The starting design was a nanobody modelled against a replicative helicase loader/inhibitor from Priestia, lying across a mostly helical surface of the target. Every structure here was computed, as was the direction of each change in binding, and none was checked by experiment.

Target sequence: MKKIEVIDLLDHLSRIYLGRFKPDERTLDAWYFHLASEKKDEIFNNLKAYVAINKFPPVVSDLLSNQSNLRYFDFDKNFSSGGLDNESKD

Starting nanobody, numbered sequentially along the chain: EVQLVESGGGLVQPGGSLRLSCTTSTSLFSFISVGWYRQAPGKQRELVASISRGGSTDYADSMKGRFTISRDNARNTVFLEMNNLTTEDTAVYYCNAGADRDDDDSPDYWGQGTQVTVSS

This is the structural model for those sequences.
Amino acid sequence: MKKIEVIDLLDHLSRIYLGRFKPDERTLDAWYFHLASEKKDEIFNNLKAYVAINKFPPVVSDLLSNQSNLRYFDFDKNFSSGGLDNESKD
Amino acid sequence: EVQLVESGGGLVQPGGSLRLSCTTSTSLFSFISVGWYRQAPGKQRELVASISRGGSTDYADSMKGRFTISRDNARNTVFLEMNNLTTEDTAVYYCNAGADRDDDDSPDYWGQGTQVTVSS
């Protein structure tokens, strides 16, 4: 994600959580450090899902955990990431 | 959402002056940089001036001495003062939001534009 896109994310959170989420420059730097390698659309989709059901602002991992849950789901279906089941058994 | 709205465009005679405004919707305005761009018919969009979050300014060479960019953080607004206008300054003027440490254009954070027409 670009830094301006992280600023946009933090602005959304400050509006949704009204006084419960007050990002400063250190918040921006910390969140950008973790989000710079992520895809904007995926993070904003995870934001939508999170804020629909949560009264408290997320930590950055709550937005990554939705993405991690998708990878964990794929891992459960395909135990080996290299397609070993396709090569070895089926 | 970071949204930008331009205003202050219009019709002006050659040698005249206009002041454009770019107002942002974000409470995080102090973290953003703003650039003014323009696009004349049949031309590519070009940078006119930019201002960093700290107030450092940069101008395209052809704009130096005629145009002044400034920001008012209390009003979430960036201004472009344009003096000694010529017919070559006729264009749609856009503002764009970025971050000072971001080298790329921000394709998703443009205003709708304001028309400036310089005609005798």
């Amino acid at each position: 994600m670009k830094k301006i896109e992280v600023i946009d994310l933090l602005d959304h959170l400050s509006r949704i959580y009204l006084g419960r989420f007050k990002p400063d420059e250190r918040t921006l730097d910390a969140w950008y450090f973790h989000l710079a390698s992520e895809k904007k659309d995926e993070i904003f989709n995870n934001l939508k899902a999170y804020v629909a059901i949560n009264k408290f602002p997320p930590v950055v991992s709550d937005l990554l955990s939705n993405q991690s849950n998708l990878r964990y789901f794929d891992f459960d279906k395909n135990f080996s990431s290299g397609g070993l089941d396709n090569e070895s058994k089926d | 959402e970071v949204q930008l709205v331009e205003s202050g465009g219009g019709l002006v005679q050659p040698g005249g002056s206009l002041r454009l405004s770019c107002t942002t919707s974000t409470s995080l305005f102090s973290f953003i940089s703003v650039g003014w761009y323009r696009q004349a018919p049949g031309k590519q969009r070009e940078l006119v001036a930019s201002i960093s979050r700290g107030g450092s300014t940069d101008y395209a060479d052809s704009m130096k001495g005629r145009f002044t960019i400034s920001r008012d953080n209390a009003r979430n607004t960036v201004f472009l003062e344009m003096n000694n206008l010529t017919t070559e300054d006729t264009a749609v003027y856009y503002c764009n939001a970025g971050a000072d440490r971001d080298d790329d254009d921000s394709p998703d954070y443009w205003g709708q534009g304001t028309q400036v027409t310089v005609s005798s």

CDR1 supplied the hydrophobic residues L28, F31 and I32, which together covered a patch including target I4, I7, L10, P23 and L28. Binder T26 and S27 hydrogen-bonded to target D11, and R53 in CDR2 formed a salt bridge with target E25. In CDR3, D108 paired with target K40, and Y109 lay against target I4, E5 and D8. Each round made substitutions in the nanobody and compared the result with the best design so far, called the reference.

In the first round, the predicted binding outcome for F to W at position 31, with the starting design as the reference, was a gain. The tryptophan kept the phenylalanine's contacts with target I7, D24, E25 and L28, reached P23 as well, and hydrogen-bonded to E25. Its larger ring probably covered the patch more fully. Binder D102 also gained hydrogen bonds to the backbone of target K3 and I4. This design became the reference.

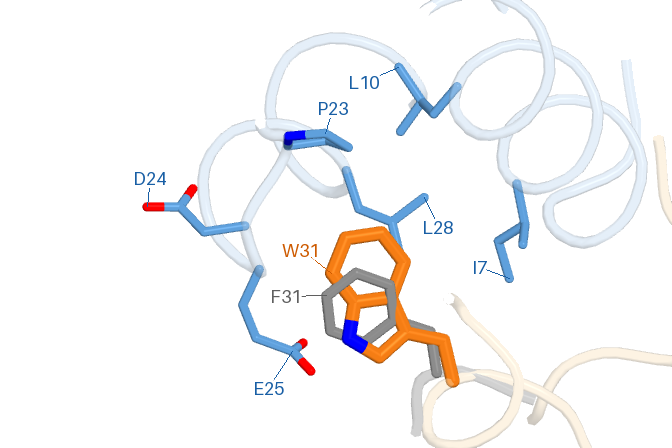
F to W at position 31 near target I7, P23, E25 and L28, with the old side chain gray, the new one orange and target residues blue. The close-ups each come from a single predicted structure, whose polar contacts are dashed; the text counts only contacts that most of the models share.

Y to R at position 109 was expected to make binding much weaker. The tyrosine had rested on target I4, E5 and D8 and hydrogen-bonded to D8 and K40. Arginine kept I4 and formed a salt bridge with D8, but that apparently could not replace a ring that both packed and bonded. Binder E1 and V2 also lost packing contacts. Y109 stayed.

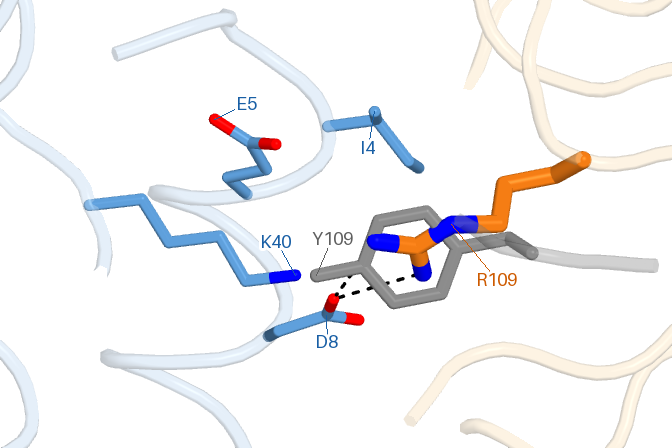
Y to R at position 109, with target I4, E5, D8 and K40.

The binder carrying W to L at position 31 and D to E at position 100 was predicted to underperform the reference. Leucine touched only target E25 and L28, giving up I7, P23 and D24, while residue 100 grazed target K3 in either form. The smaller side chain at 31 was the likelier cause, though this round could not separate the two. Neither was kept.

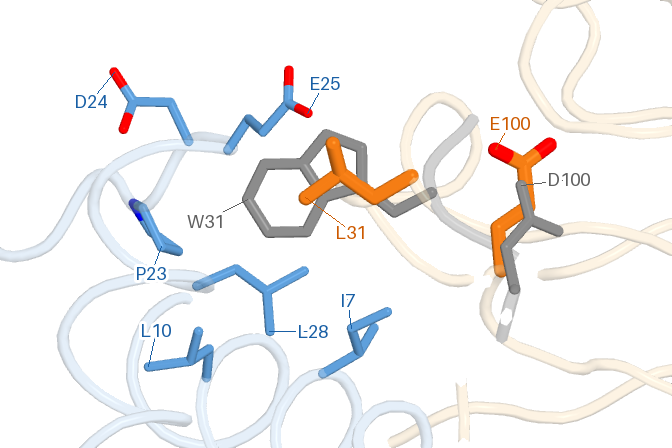
W to L at position 31 and D to E at position 100, with target I7, P23, E25 and L28.

For L to F at position 28, the computed outcome was a gain over the reference. The leucine had contacted target I7, L10 and D11, whereas the phenylalanine lay on D11, S14 and P23. The flat ring may have fitted better between the helix and the proline of the neighboring loop. F28 joined W31 in the reference.

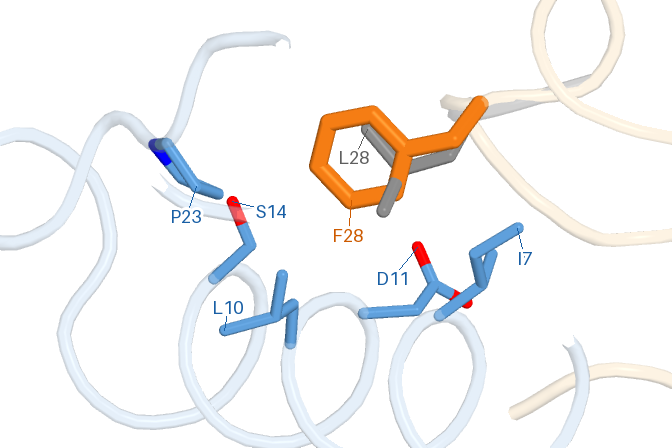
L to F at position 28, with target I7, L10, D11, S14 and P23.

A to M at position 97, together with D to Y at position 108, was expected to weaken binding greatly. The variant had no reliable modelled placement on the target. In the reference, A97 sat against target I4, and D108 paired with target K40 despite lying near the acidic E5. Crowding, loss of the salt bridge, or both could have been responsible, and the pair was dropped.

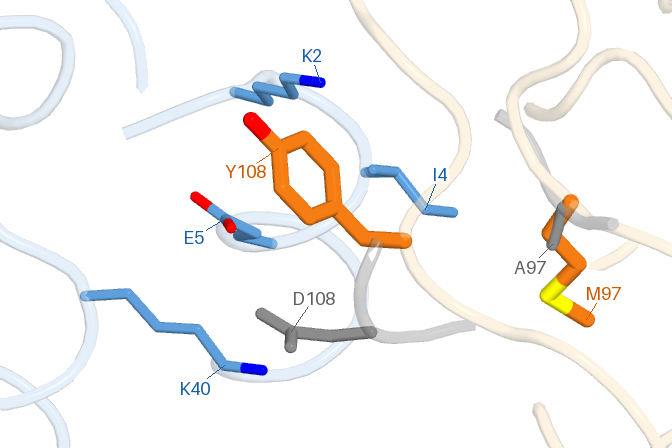
D to Y at position 108 and A to M at position 97, laid onto the earlier design's pose, with target K2, I4, E5 and K40.

With D to E at position 103, the binder roughly matched the reference in predicted binding. The aspartate had leaned on target K2 and hydrogen-bonded to the backbone of K3, while the longer glutamate only brushed K2, K3 and Y32. Those original contacts seemed to matter little, and the reference was unchanged.

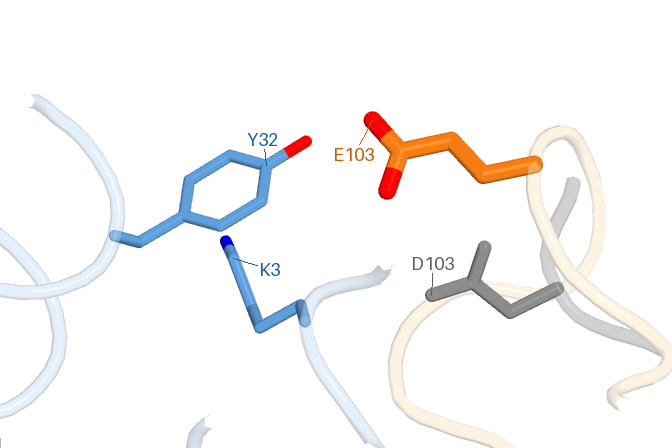
D to E at position 103, with the old binder laid onto the new pose beside target K3 and Y32.

The predicted outcome for I to R at position 32 was a large loss, and no dependable pose emerged. The isoleucine had nestled against target I4 and I7, a hydrophobic spot that probably had no good way to accommodate a long, charged side chain. I32 was retained.

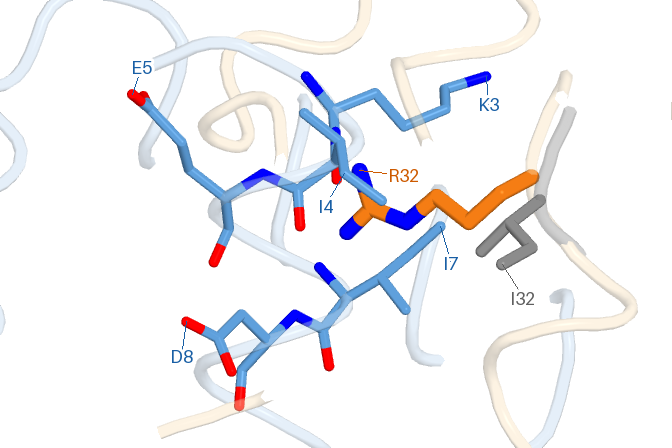
I to R at position 32, laid onto the earlier design's pose, with target K3, I4, E5, I7 and D8.

The calculations gave reason to expect that W to Y at position 31 made binding far weaker. Like leucine before it, tyrosine held only target E25 and L28. Binder F28 shifted onto target I7, L10 and D24 and left S14, and Y109 lost its hydrogen bond to target K40. An aromatic ring alone was evidently not enough, which pointed to the tryptophan's size and shape. W31 stayed.

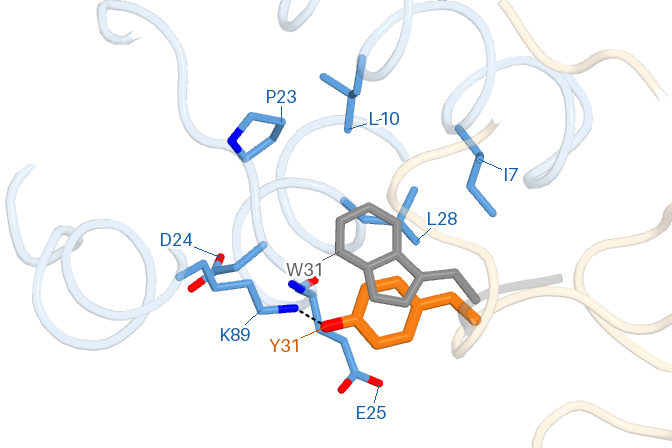
W to Y at position 31, with target I7, L10, P23, D24, E25 and L28.

The binder carrying A to M at position 99 and Y to D at position 109 was predicted to fall far short of the reference and could not be placed with confidence. A99 had fitted against target K3 and I4, where methionine may have been too bulky. Aspartate at 109 removed the ring and would have put a negative charge near target E5 and D8. Either could explain the result, and both were discarded.

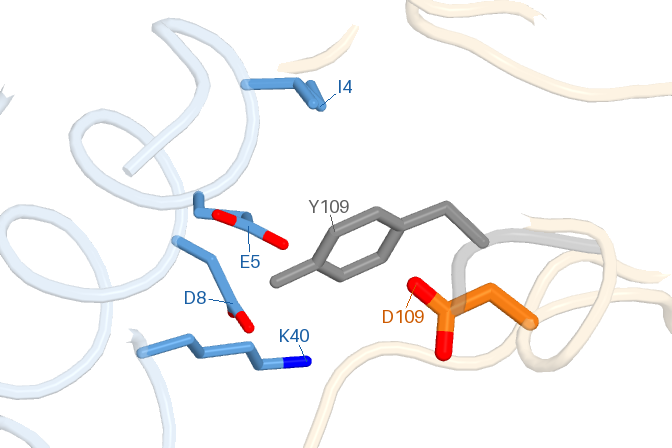
Y to D at position 109, laid onto the earlier design's pose, with target I4, E5, D8 and K40.

For S to H at position 27, the computed outcome was a wash. The hydrogen bond to target D11 came from the binder's backbone, so it survived the change of side chain. Histidine added contact with target R15, and binder F28 picked up target L10, with no evident benefit. The serine remained.

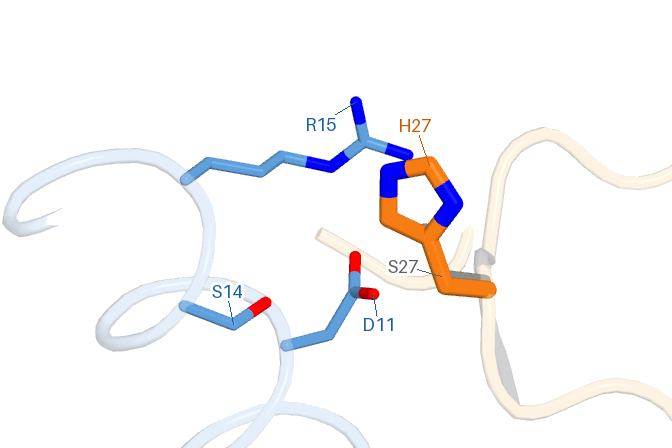
S to H at position 27, with target D11, S14 and R15.

G to F at position 98, combined with R to G at position 101, was expected to strengthen binding. Direct contacts did not explain this: residue 98 only skimmed target I4 before and after, and residue 101 had no lasting contact in either form. The backbone of binder S106 gained a hydrogen bond to target K2, so CDR3 may have settled differently. Neither substitution could be credited alone, and both entered the reference.

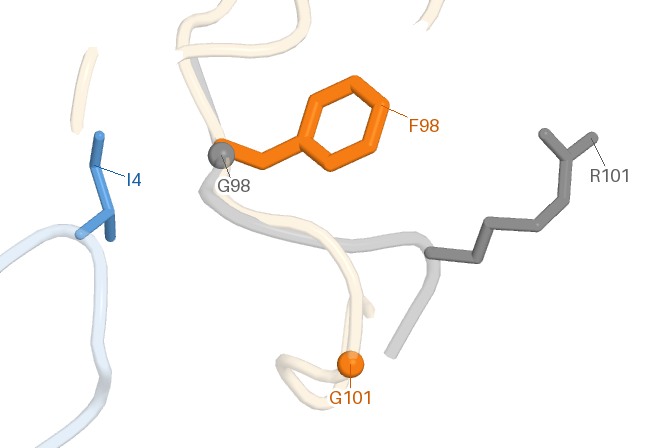
G to F at position 98 and R to G at position 101, with target I4.

The binder with only D to E at position 100 was predicted to perform about as well as the reference and was not adopted. Both acids made only glancing contact with target K3. Although the background had changed, this supported attributing the loss in the third round to leucine at 31.

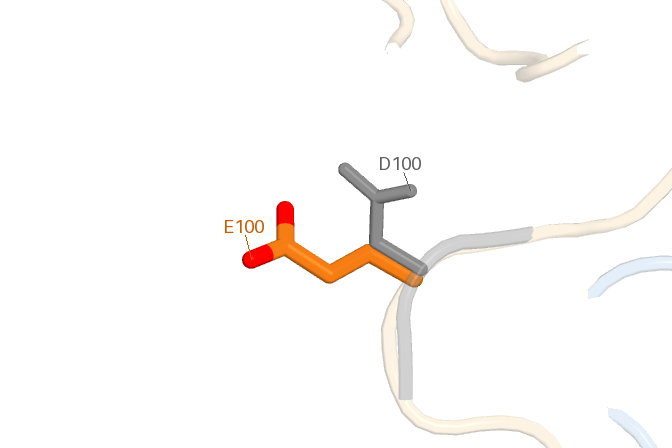
D to E at position 100, with no target residue close enough to be drawn.

The predicted outcome for D to E at position 100 plus D to V at position 105 was also a wash. Residue 100 still just reached target K3, and valine brushed target K2 where the aspartate had made no consistent contact. Binder S106 lost its hydrogen bond to K2, which suggested that this bond alone did not account for the gain from positions 98 and 101. The reference stood.

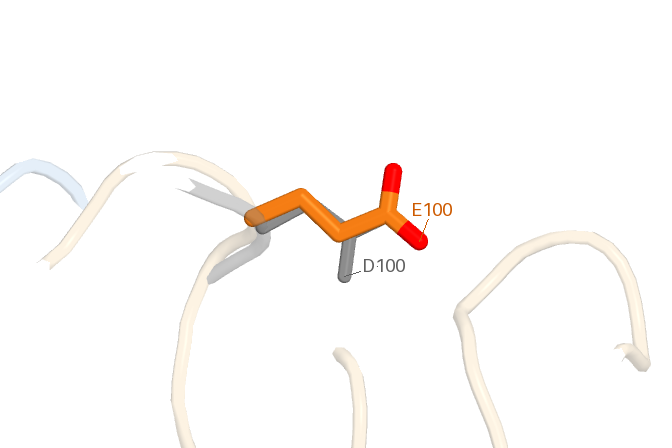
D to E at position 100 in the paired variant, with no target residue near enough to be drawn.

D to P at position 103 was expected to make binding neither stronger nor weaker. By this stage the aspartate had only slight contact with target K2, and proline sat more closely against it. Tolerance of both glutamate and proline suggested a permissive position. D103 was kept.

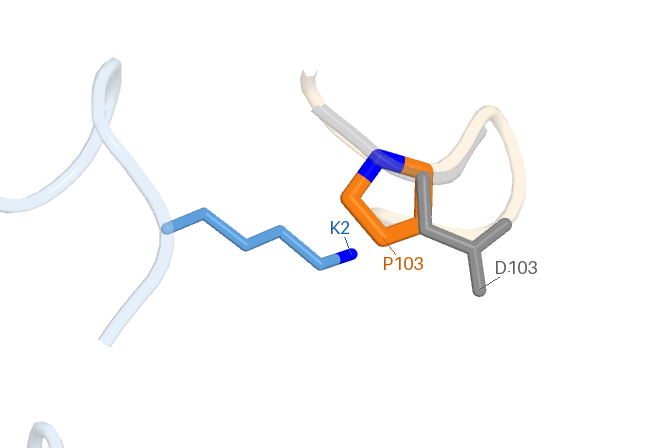
D to P at position 103, with target K2.

The binder carrying F to L at position 28 and W to I at position 31 was predicted to underperform the reference by a wide margin. Leucine contacted target I7, P23 and D24 but gave up D11 and S14, while isoleucine kept I7, E25 and L28 but lost P23 and D24. Binder D108 also lost its salt bridge to target K40. The result fitted the earlier preference for large rings at both positions, and the pair was rejected.

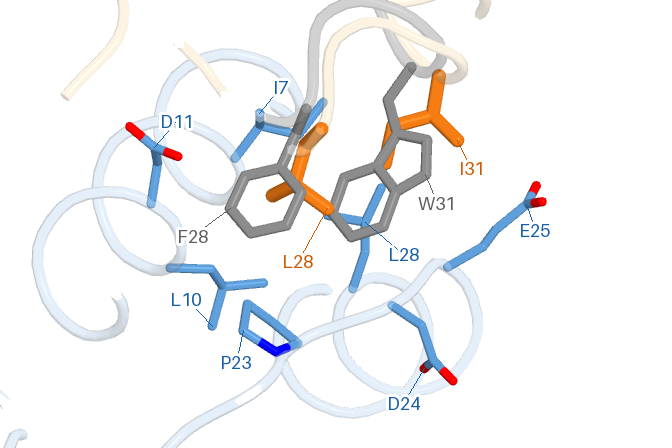
F to L at position 28 and W to I at position 31, with target I7, D11, P23, D24, E25 and L28.

For Y to R at position 109, now on the updated reference, the computed outcome was a loss. This time arginine made no stable contact with the target, so the tyrosine's packing and its hydrogen bonds to target D8 and K40 all disappeared. Binder E1 also let go of target D11 and H12. The tyrosine was kept.

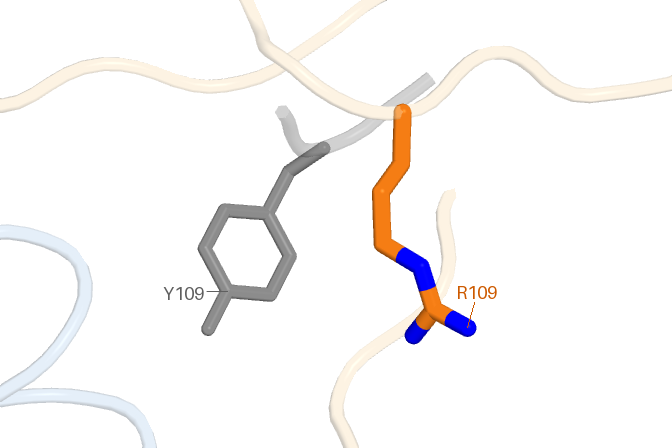
Y to R at position 109, with the old binder laid onto the new pose and no target residue close enough to be drawn.

The best design overall carried L to F at position 28, F to W at position 31, G to F at position 98 and R to G at position 101. It was predicted to bind far better than the starting design, with a confidently modelled interface.

Final sequence: EVQLVESGGGLVQPGGSLRLSCTTSTSFFSWISVGWYRQAPGKQRELVASISRGGSTDYADSMKGRFTISRDNARNTVFLEMNNLTTEDTAVYYCNAFADGDDDDSPDYWGQGTQVTVSS

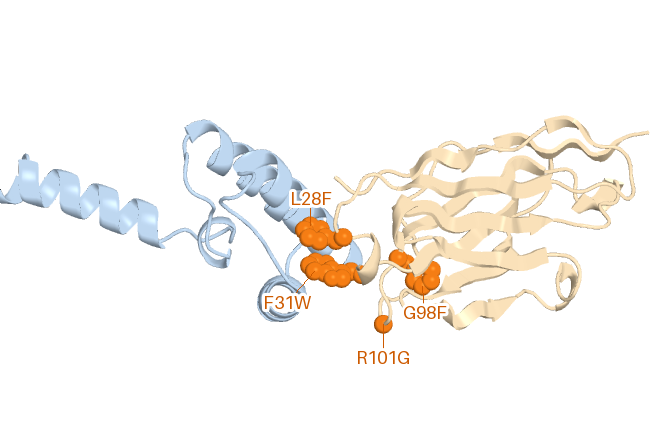
The whole final complex, with the target pale blue, the binder pale orange and the side chains that differ from the start as orange spheres.

The predictions favored broad packing from CDR1: phenylalanine at 28 against target D11, S14 and P23, tryptophan at 31 spanning target I7 and P23 through L28, and hydrophobic isoleucine at 32 on target I4 and I7. In CDR3 they favored tyrosine at 109, packing on the target's first helix while hydrogen-bonding to its D8 and K40, along with F98 and G101 as a pair. The binder's hydrogen bonds to target D11 and the salt bridge from its R53 to target E25 completed the modelled interface, while positions 27, 100, 103 and 105 tolerated the substitutions tried. The predictions argued against smaller side chains at 31, arginine at 32 and a charged residue at 109. On the weaker evidence of paired substitutions, they also favored keeping small alanines at 97 and 99 and an acid at 108 facing target K2 and K40.